Mutations of a helical minibinder against a Streptomyces PRC-barrel domain protein

The target was a PRC-barrel domain protein from Streptomyces. Its site was a mostly helical stretch near the C-terminal end of the sequence shown, faced by two helices of a 65-residue minibinder.

Target sequence: METLWACPAQLNRSLDDEVIGYEMEAPDGSVGTVVRTSQVPGFDHLVVDAGIWKFGRSVVVPAGMVTSVDDAARVIHVGCSREQIKEAPRFERDQDTGDLFYLQKLGAYYESPAVAAE

Starting binder sequence: SSKKERYARALRRYVEALDNIRADYERKLRENAGDSEGLAEVEREMLQAMQAARRQYKERLRRIQ

Predicted starting complex, target first:
């Protein structure tokens, strides 16, 4: 149980403000543009404007889902699919990505064996 | 039920528990407005309830295994 909420050590970098503006790519297509990085200790995550396919909605992606960062292309690759992101608990309040209740729901969703299978 | 269905049910129970804890917490914050000792107790109670809910969730997952 290395952690859904920690930047994977194999990235050999942090996921800090430098990645704002990067495009996030899932195995099944584009997720959107990173608009914010984590503000909650122990709950590292990226906030992504999912634009067209989520029409005006931001989504939260735990840092542990990141598989690689391509700084030259300004792309972040994640292991979770767009379908998994679509089915994840939705953020109901605009500016409360630091809400512990939301973060715990999201963590439980991604850690569920029914979801985590790939 | 399949393992997949049992895992989904466990997750739903946990999400429902978190929603109930949040509702109770928000209500108690309003009831204790202006009472700093009361607010501190409400926060401790909420954190304890969240820990208990997470523990129950993890135990349910273990039993499905």
């Amino acid at each position: 149980m290395e952690t859904l909420w920690a930047c994977p050590a194999q990235l050999n970098r942090s996921l800090d403000d430098e990645v704002i503006g990067y495009e996030m790519e899932a195995p099944d297509g584009s997720v959107g543009t990173v608009v914010r990085t984590s503000q909650v200790p122990g709950f590292d995550h990226l906030v992504v404007d999912a634009g067209i396919w989520k029409f005006g909605r931001s989504v939260v992606v735990p840092a542990g889902m990141v598989t690689s960062v391509d700084d030259a292309a300004r792309v972040i690759h994640v292991g979770c699919s767009r379908e998994q992101i679509k089915e994840a608990p939705r953020f109901e309040r605009d500016q409360d990505t630091g809400d512990l209740f939301y973060l715990q729901k999201l963590g439980a969703y991604y850690e569920s064996p029914a979801v985590a299978a790939e | 039920s399949s393992k997949k269905e049992r895992y989904a049910r466990a997750l739903r129970r946990y999400v429902e528990a978190l929603d109930n804890i949040r509702a109770d917490y928000e209500r108690k914050l309003r009831e204790n407005a202006g009472d700093s000792e009361g607010l501190a107790e409400v926060e401790r109670e909420m954190l304890q309830a969240m820990q208990a809910a997470r523990r129950q969730y993890k135990e349910r997952l273990r039993r499905i295994q």

The site ran from the target's D99, L100 and F101, past Q104 and K105, to A108, Y109, E111, P113 and A114. All structures and effects came from calculation, with nothing measured experimentally. Each candidate was made from, and compared with, the best binder so far, called the parent sequence.

1. The first candidate changed Y to T at position 7 and M to K at position 50. Y7 had rested on target P113 and A114, and M50 on target L100 and F101. Predicted affinity was much lower. No reliable pose emerged; a lost ring or a charge beside nonpolar residues could have been responsible.

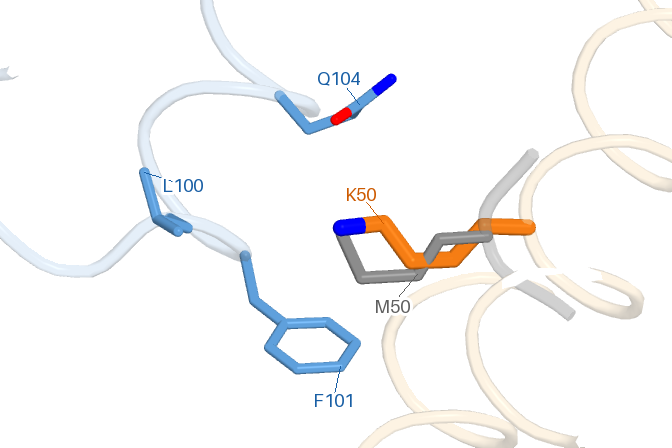
M to K at position 50, with the old side chain gray, the new one orange, and target L100, F101 and Q104 blue. Throughout, dashed lines are the polar contacts of just the one model drawn; the discussion ignores those that don't recur across predictions.

2. R to S at position 22 was paired with Y to F at position 57. R22 had formed a salt bridge with target D99 and touched F101, while Y57 met target A108. The candidate was predicted to bind far more weakly. Its placement was uncertain, but losing the salt bridge plausibly contributed.

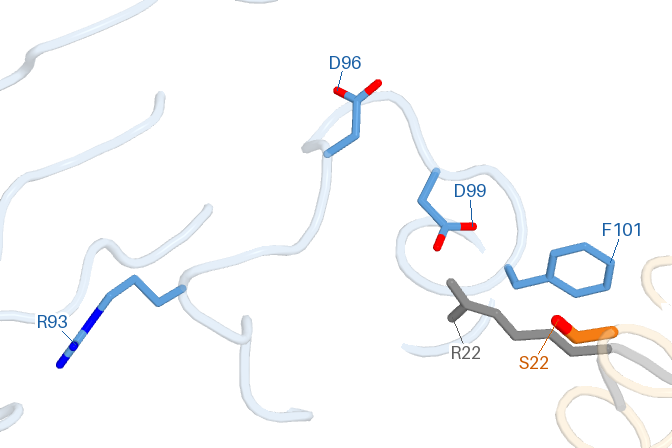
R to S at position 22, near target D99 and F101.

3. M to I at position 50 and Y to I at position 57 replaced side chains lying against target L100, F101 and A108. Predicted affinity decreased sharply. No dependable complex was obtained; isoleucine, branched near the backbone, may have fitted either position poorly.

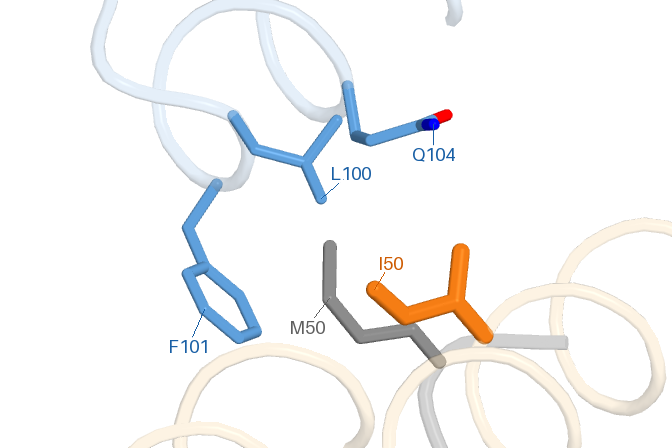
M to I at position 50, with target L100, F101 and Q104.

4. Y to F at position 57, made alone, removed the hydroxyl from the ring against target A108. The candidate was inferior by the score. This suggested a role for the hydroxyl, although the pose was too uncertain to identify it.

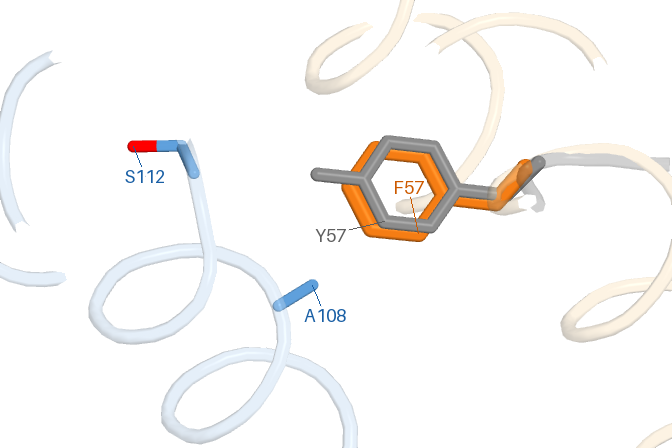
Y to F at position 57, beside target A108 and S112.

5. R to V at position 22 came with E to Q at position 26. R22 had engaged target D99 and F101, whereas E26 had no consistent partner. Predicted affinity was far lower. The binding geometry was unresolved; valine's inability to pair with D99 was a possible cause.

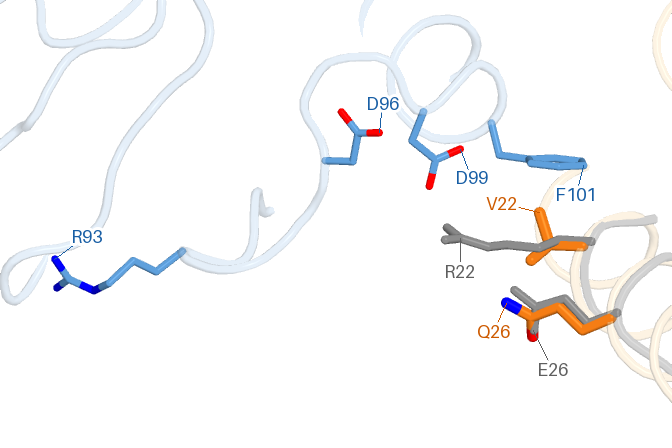
R to V at position 22 and E to Q at position 26, with target D99 and F101.

6. L to Q at position 11 replaced a leucine nestled against target A108 and Y109. The candidate was predicted to bind more weakly. It could not be placed reliably, but this parent may have depended on nonpolar packing there.

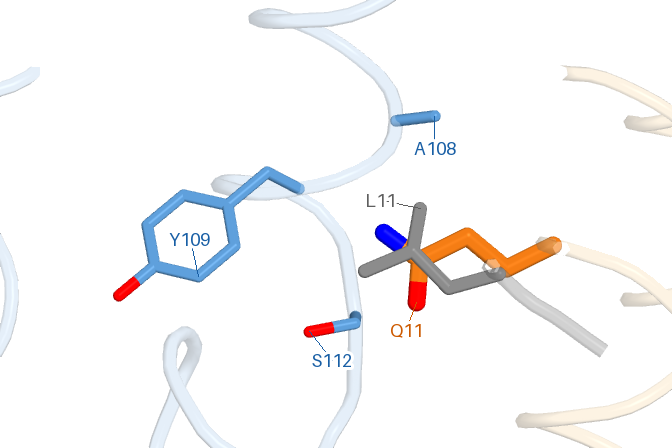
L to Q at position 11, near target A108, Y109 and S112.

7. Y to M at position 7 accompanied Y to W at position 25. Y7 had covered target P113 and A114, and Y25 had met target F101. Predicted affinity decreased. No trustworthy structure was available to distinguish a missing ring from an oversized one as the cause.

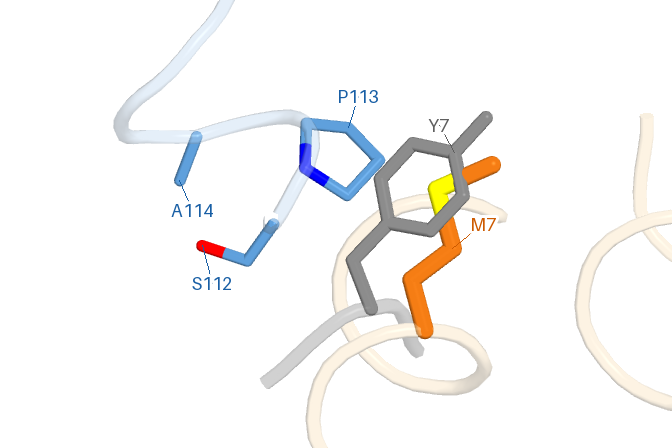
Y to M at position 7, with target S112, P113 and A114.

8. V to E at position 15 replaced a valine that leaned on target K105. Predicted affinity increased, and this candidate replaced the starting design as the parent sequence. E15 only grazed target P89 and K105. A negative charge near the lysine may have helped, although no salt bridge was modelled.

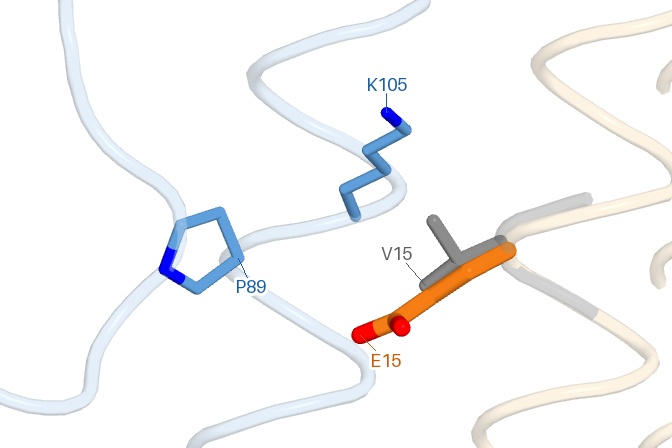
V to E at position 15, beside target P89 and K105.

9. R to H at position 54 removed an arginine that, in this parent, hydrogen-bonded to target Q104. The candidate was predicted to bind more tightly and became the parent sequence, retaining E15. H54 scarcely reached target E111, but binder L18 gained contact with target F101, binder Y57 hydrogen-bonded to the backbone of target A108, and binder L61 met target P113. Binder K4 left target A114, and binder K58 lost a salt bridge with target E111. The shorter side chain perhaps let the helices settle more favorably.

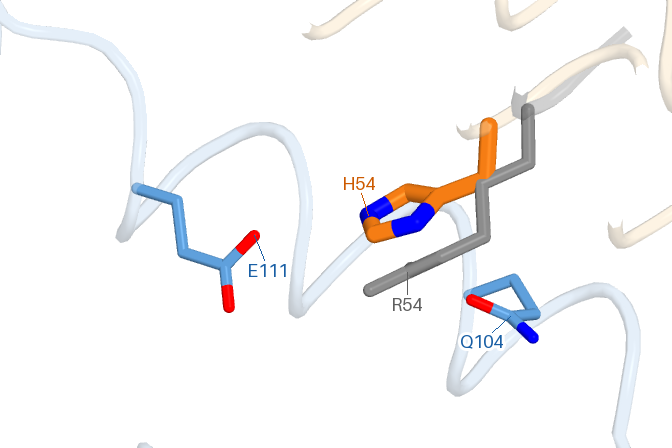
R to H at position 54, with target Q104 and E111.

10. K to I at position 58 altered a lysine now without a steady target partner. Predicted affinity was essentially unchanged, and the parent sequence stood. I58 merely brushed target E111, consistent with a peripheral position.

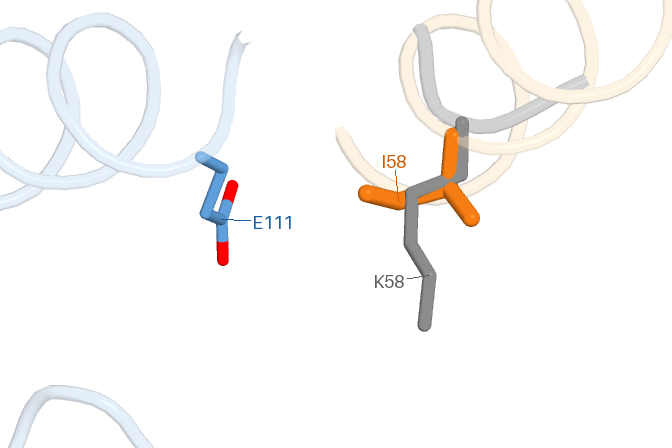
K to I at position 58, near target E111.

11. L to G at position 11 was combined with L to H at position 18. L11 had contacted target A108 and Y109, and L18 target F101, Q104 and K105. The candidate was far inferior by the score. No credible pose was found. Glycine may have loosened the helix, or histidine may have disrupted central packing.

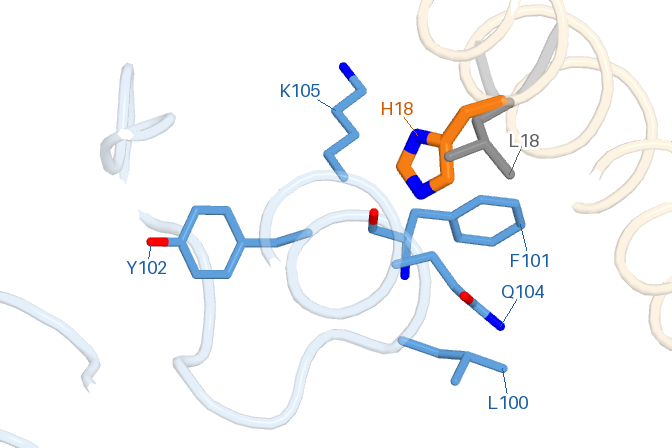
L to H at position 18, overlaid on the parent's pose, with target F101, Q104 and K105.

12. Y to V at position 25 removed a ring adjoining target F101. Predicted affinity stayed about level, and the mutation was not kept. V25 made no lasting target contact, suggesting that the remaining neighbors of F101 covered it adequately.

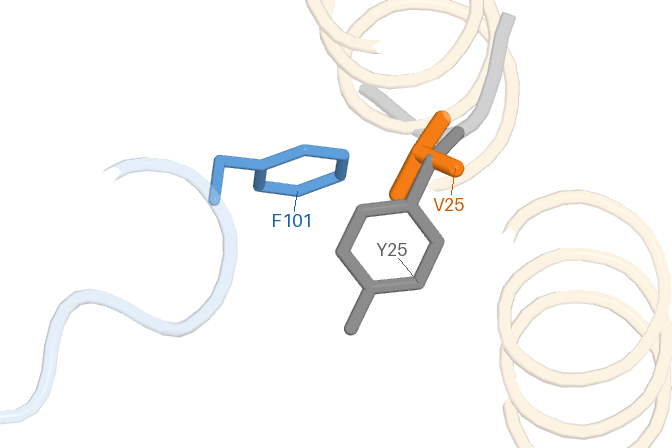
Y to V at position 25, with target F101.

13. L to F at position 18 enlarged the residue seated among target F101, Q104 and K105. The candidate was predicted to bind much more weakly. F18 kept the same partners, so contacts alone did not explain this; the rigid ring may have been a poor fit for the space.

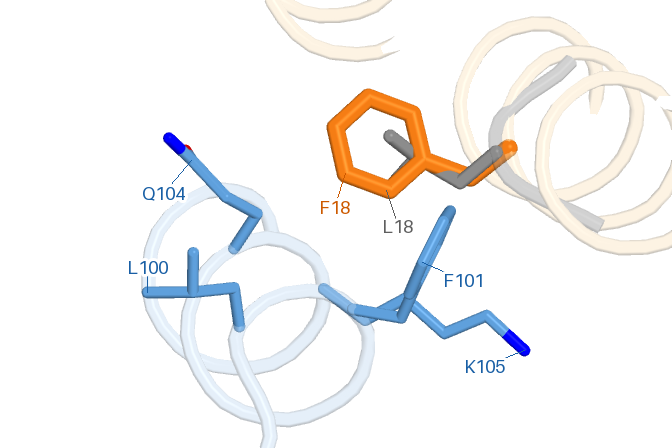
L to F at position 18, among target L100, F101, Q104 and K105.

14. M to V at position 46 shortened another neighbor of target F101. The candidate was comparable by the score and was not adopted. V46 hardly touched F101, implying that close packing from this position was dispensable.

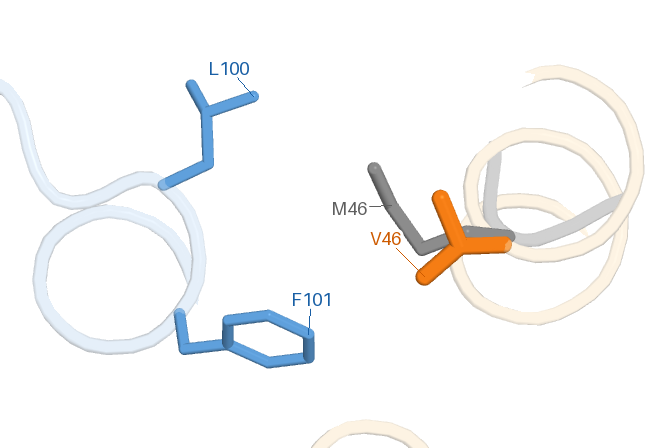
M to V at position 46, near target L100 and F101.

15. R to K at position 22 came with M to L at position 50. R22 had engaged target D99 and F101, and M50 now lay against target L100, F101 and Q104. Predicted affinity was similar, and the parent sequence remained. K22 kept F101 without the D99 salt bridge, L50 kept L100 and F101, and binder L18 lost its F101 contact. The bridge appeared nonessential in this combination.

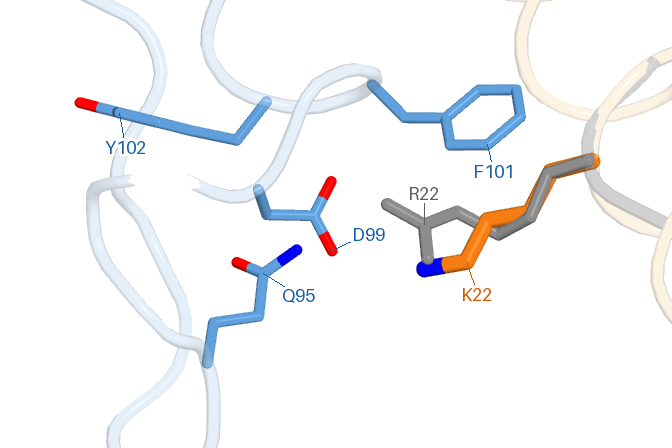
R to K at position 22, with target D99, F101 and Y102.

16. R to Y at position 22 was joined by L to I at position 61. R22 had paired with target D99 and rested on F101, while L61 touched target P113. Predicted affinity decreased greatly. Both replacements retained their packing partners, but the salt bridge and binder L18's contact with F101 disappeared. Candidate 15 had tolerated those losses, so the shape of either new side chain may have mattered more.

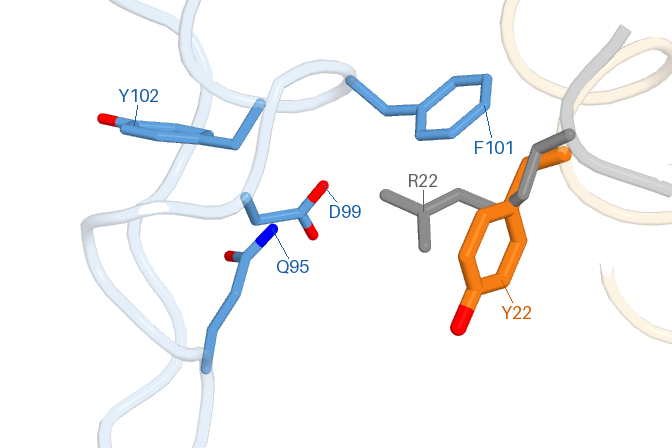
R to Y at position 22, near target D99, F101 and Y102.

17. E to D at position 15 and M to D at position 50 were made together. E15 had lain along target K105, and M50 against target L100, F101 and Q104. Predicted affinity was lower. D15 still met K105, whereas D50 hydrogen-bonded to Q104 and gave up the nonpolar contacts, probably the costlier change.

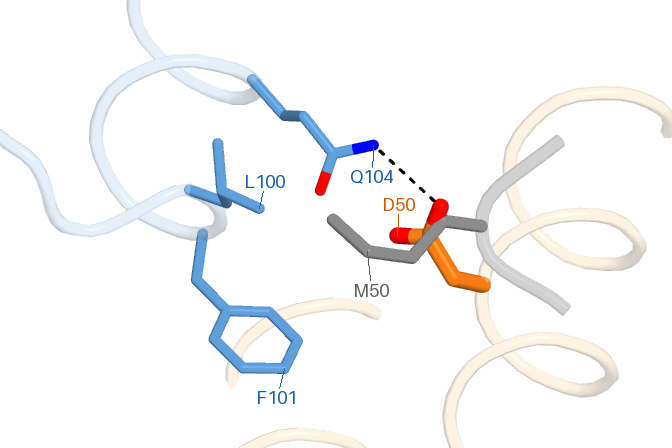
M to D at position 50, beside target L100, F101 and Q104.

18. E to R at position 16 accompanied M to L at position 50. E16 had no regular partner, while M50 contacted target L100, F101 and Q104. Predicted affinity barely moved, and neither mutation was retained. R16 stayed unengaged, L50 held L100 and F101, and binder L18 again lost F101. Leucine seemed an adequate nonpolar substitute.

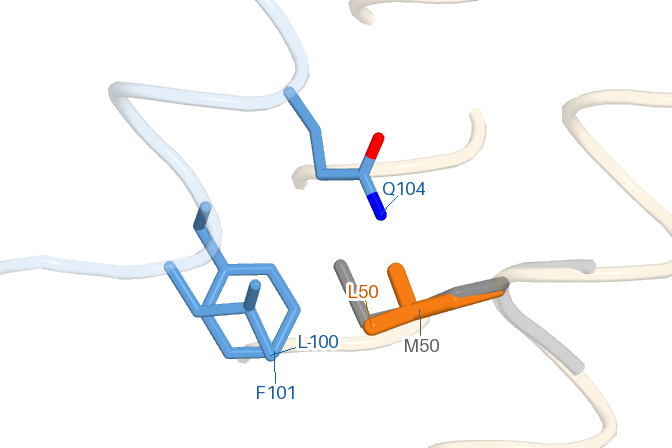
M to L at position 50, with target L100, F101 and Q104.

19. L to Q at position 11 was combined with Y to E at position 14. L11 had touched target A108 and Y109; Y14 had touched A108 and hydrogen-bonded to target Q104. The candidate was superior by the score and became the parent sequence. Both positions lost A108, but Q11 kept Y109, E14 hydrogen-bonded to Q104, and binder M50 gained a backbone hydrogen bond to Q104. Since Q11 alone had lowered predicted affinity in candidate 6, E14 or the intervening mutations may have changed or offset its effect.

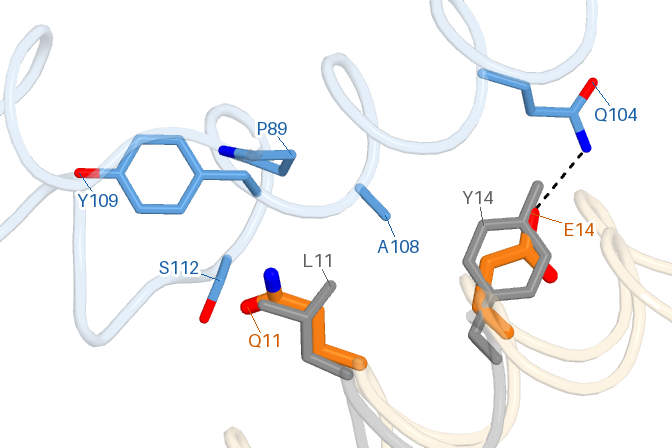
L to Q at position 11 and Y to E at position 14, with target Q104, A108 and Y109.

Candidate 19 was the best overall, carrying Q11, E14, E15 and H54. Its interface was confidently modelled, and it was predicted to bind far more tightly than the starting design.

Final binder sequence: SSKKERYARAQRREEEALDNIRADYERKLRENAGDSEGLAEVEREMLQAMQAAHRQYKERLRRIQ

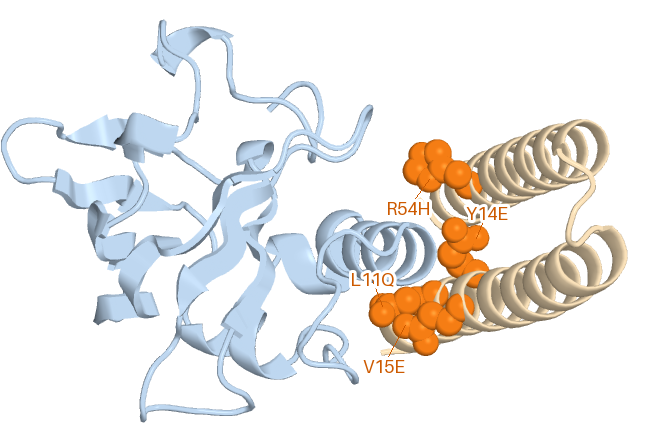
The final complex, with the target pale blue, the binder pale orange, and side chains differing from the start as orange spheres.

Around target L100 and F101, the predictions favored aliphatic binder side chains: leucine at position 18, and methionine or leucine at 50. Binder position 22 suited a long, positive residue near target D99 and F101, while positions 25 and 46 each tolerated valine. Near target Q104 and K105, the predictions favored binder E15, H54 in place of arginine, and E14 together with Q11. Farther along, binder Y57 bonded to the backbone of target A108, and binder Y7 and L61 covered target P113, although those two were never tested alone.

The clearest things to avoid in the binder, by these predictions, were phenylalanine at position 18 and removal of the Y57 hydroxyl. Paired mutations also argued, less directly, against a charge at position 50 and against serine, valine or tyrosine at position 22.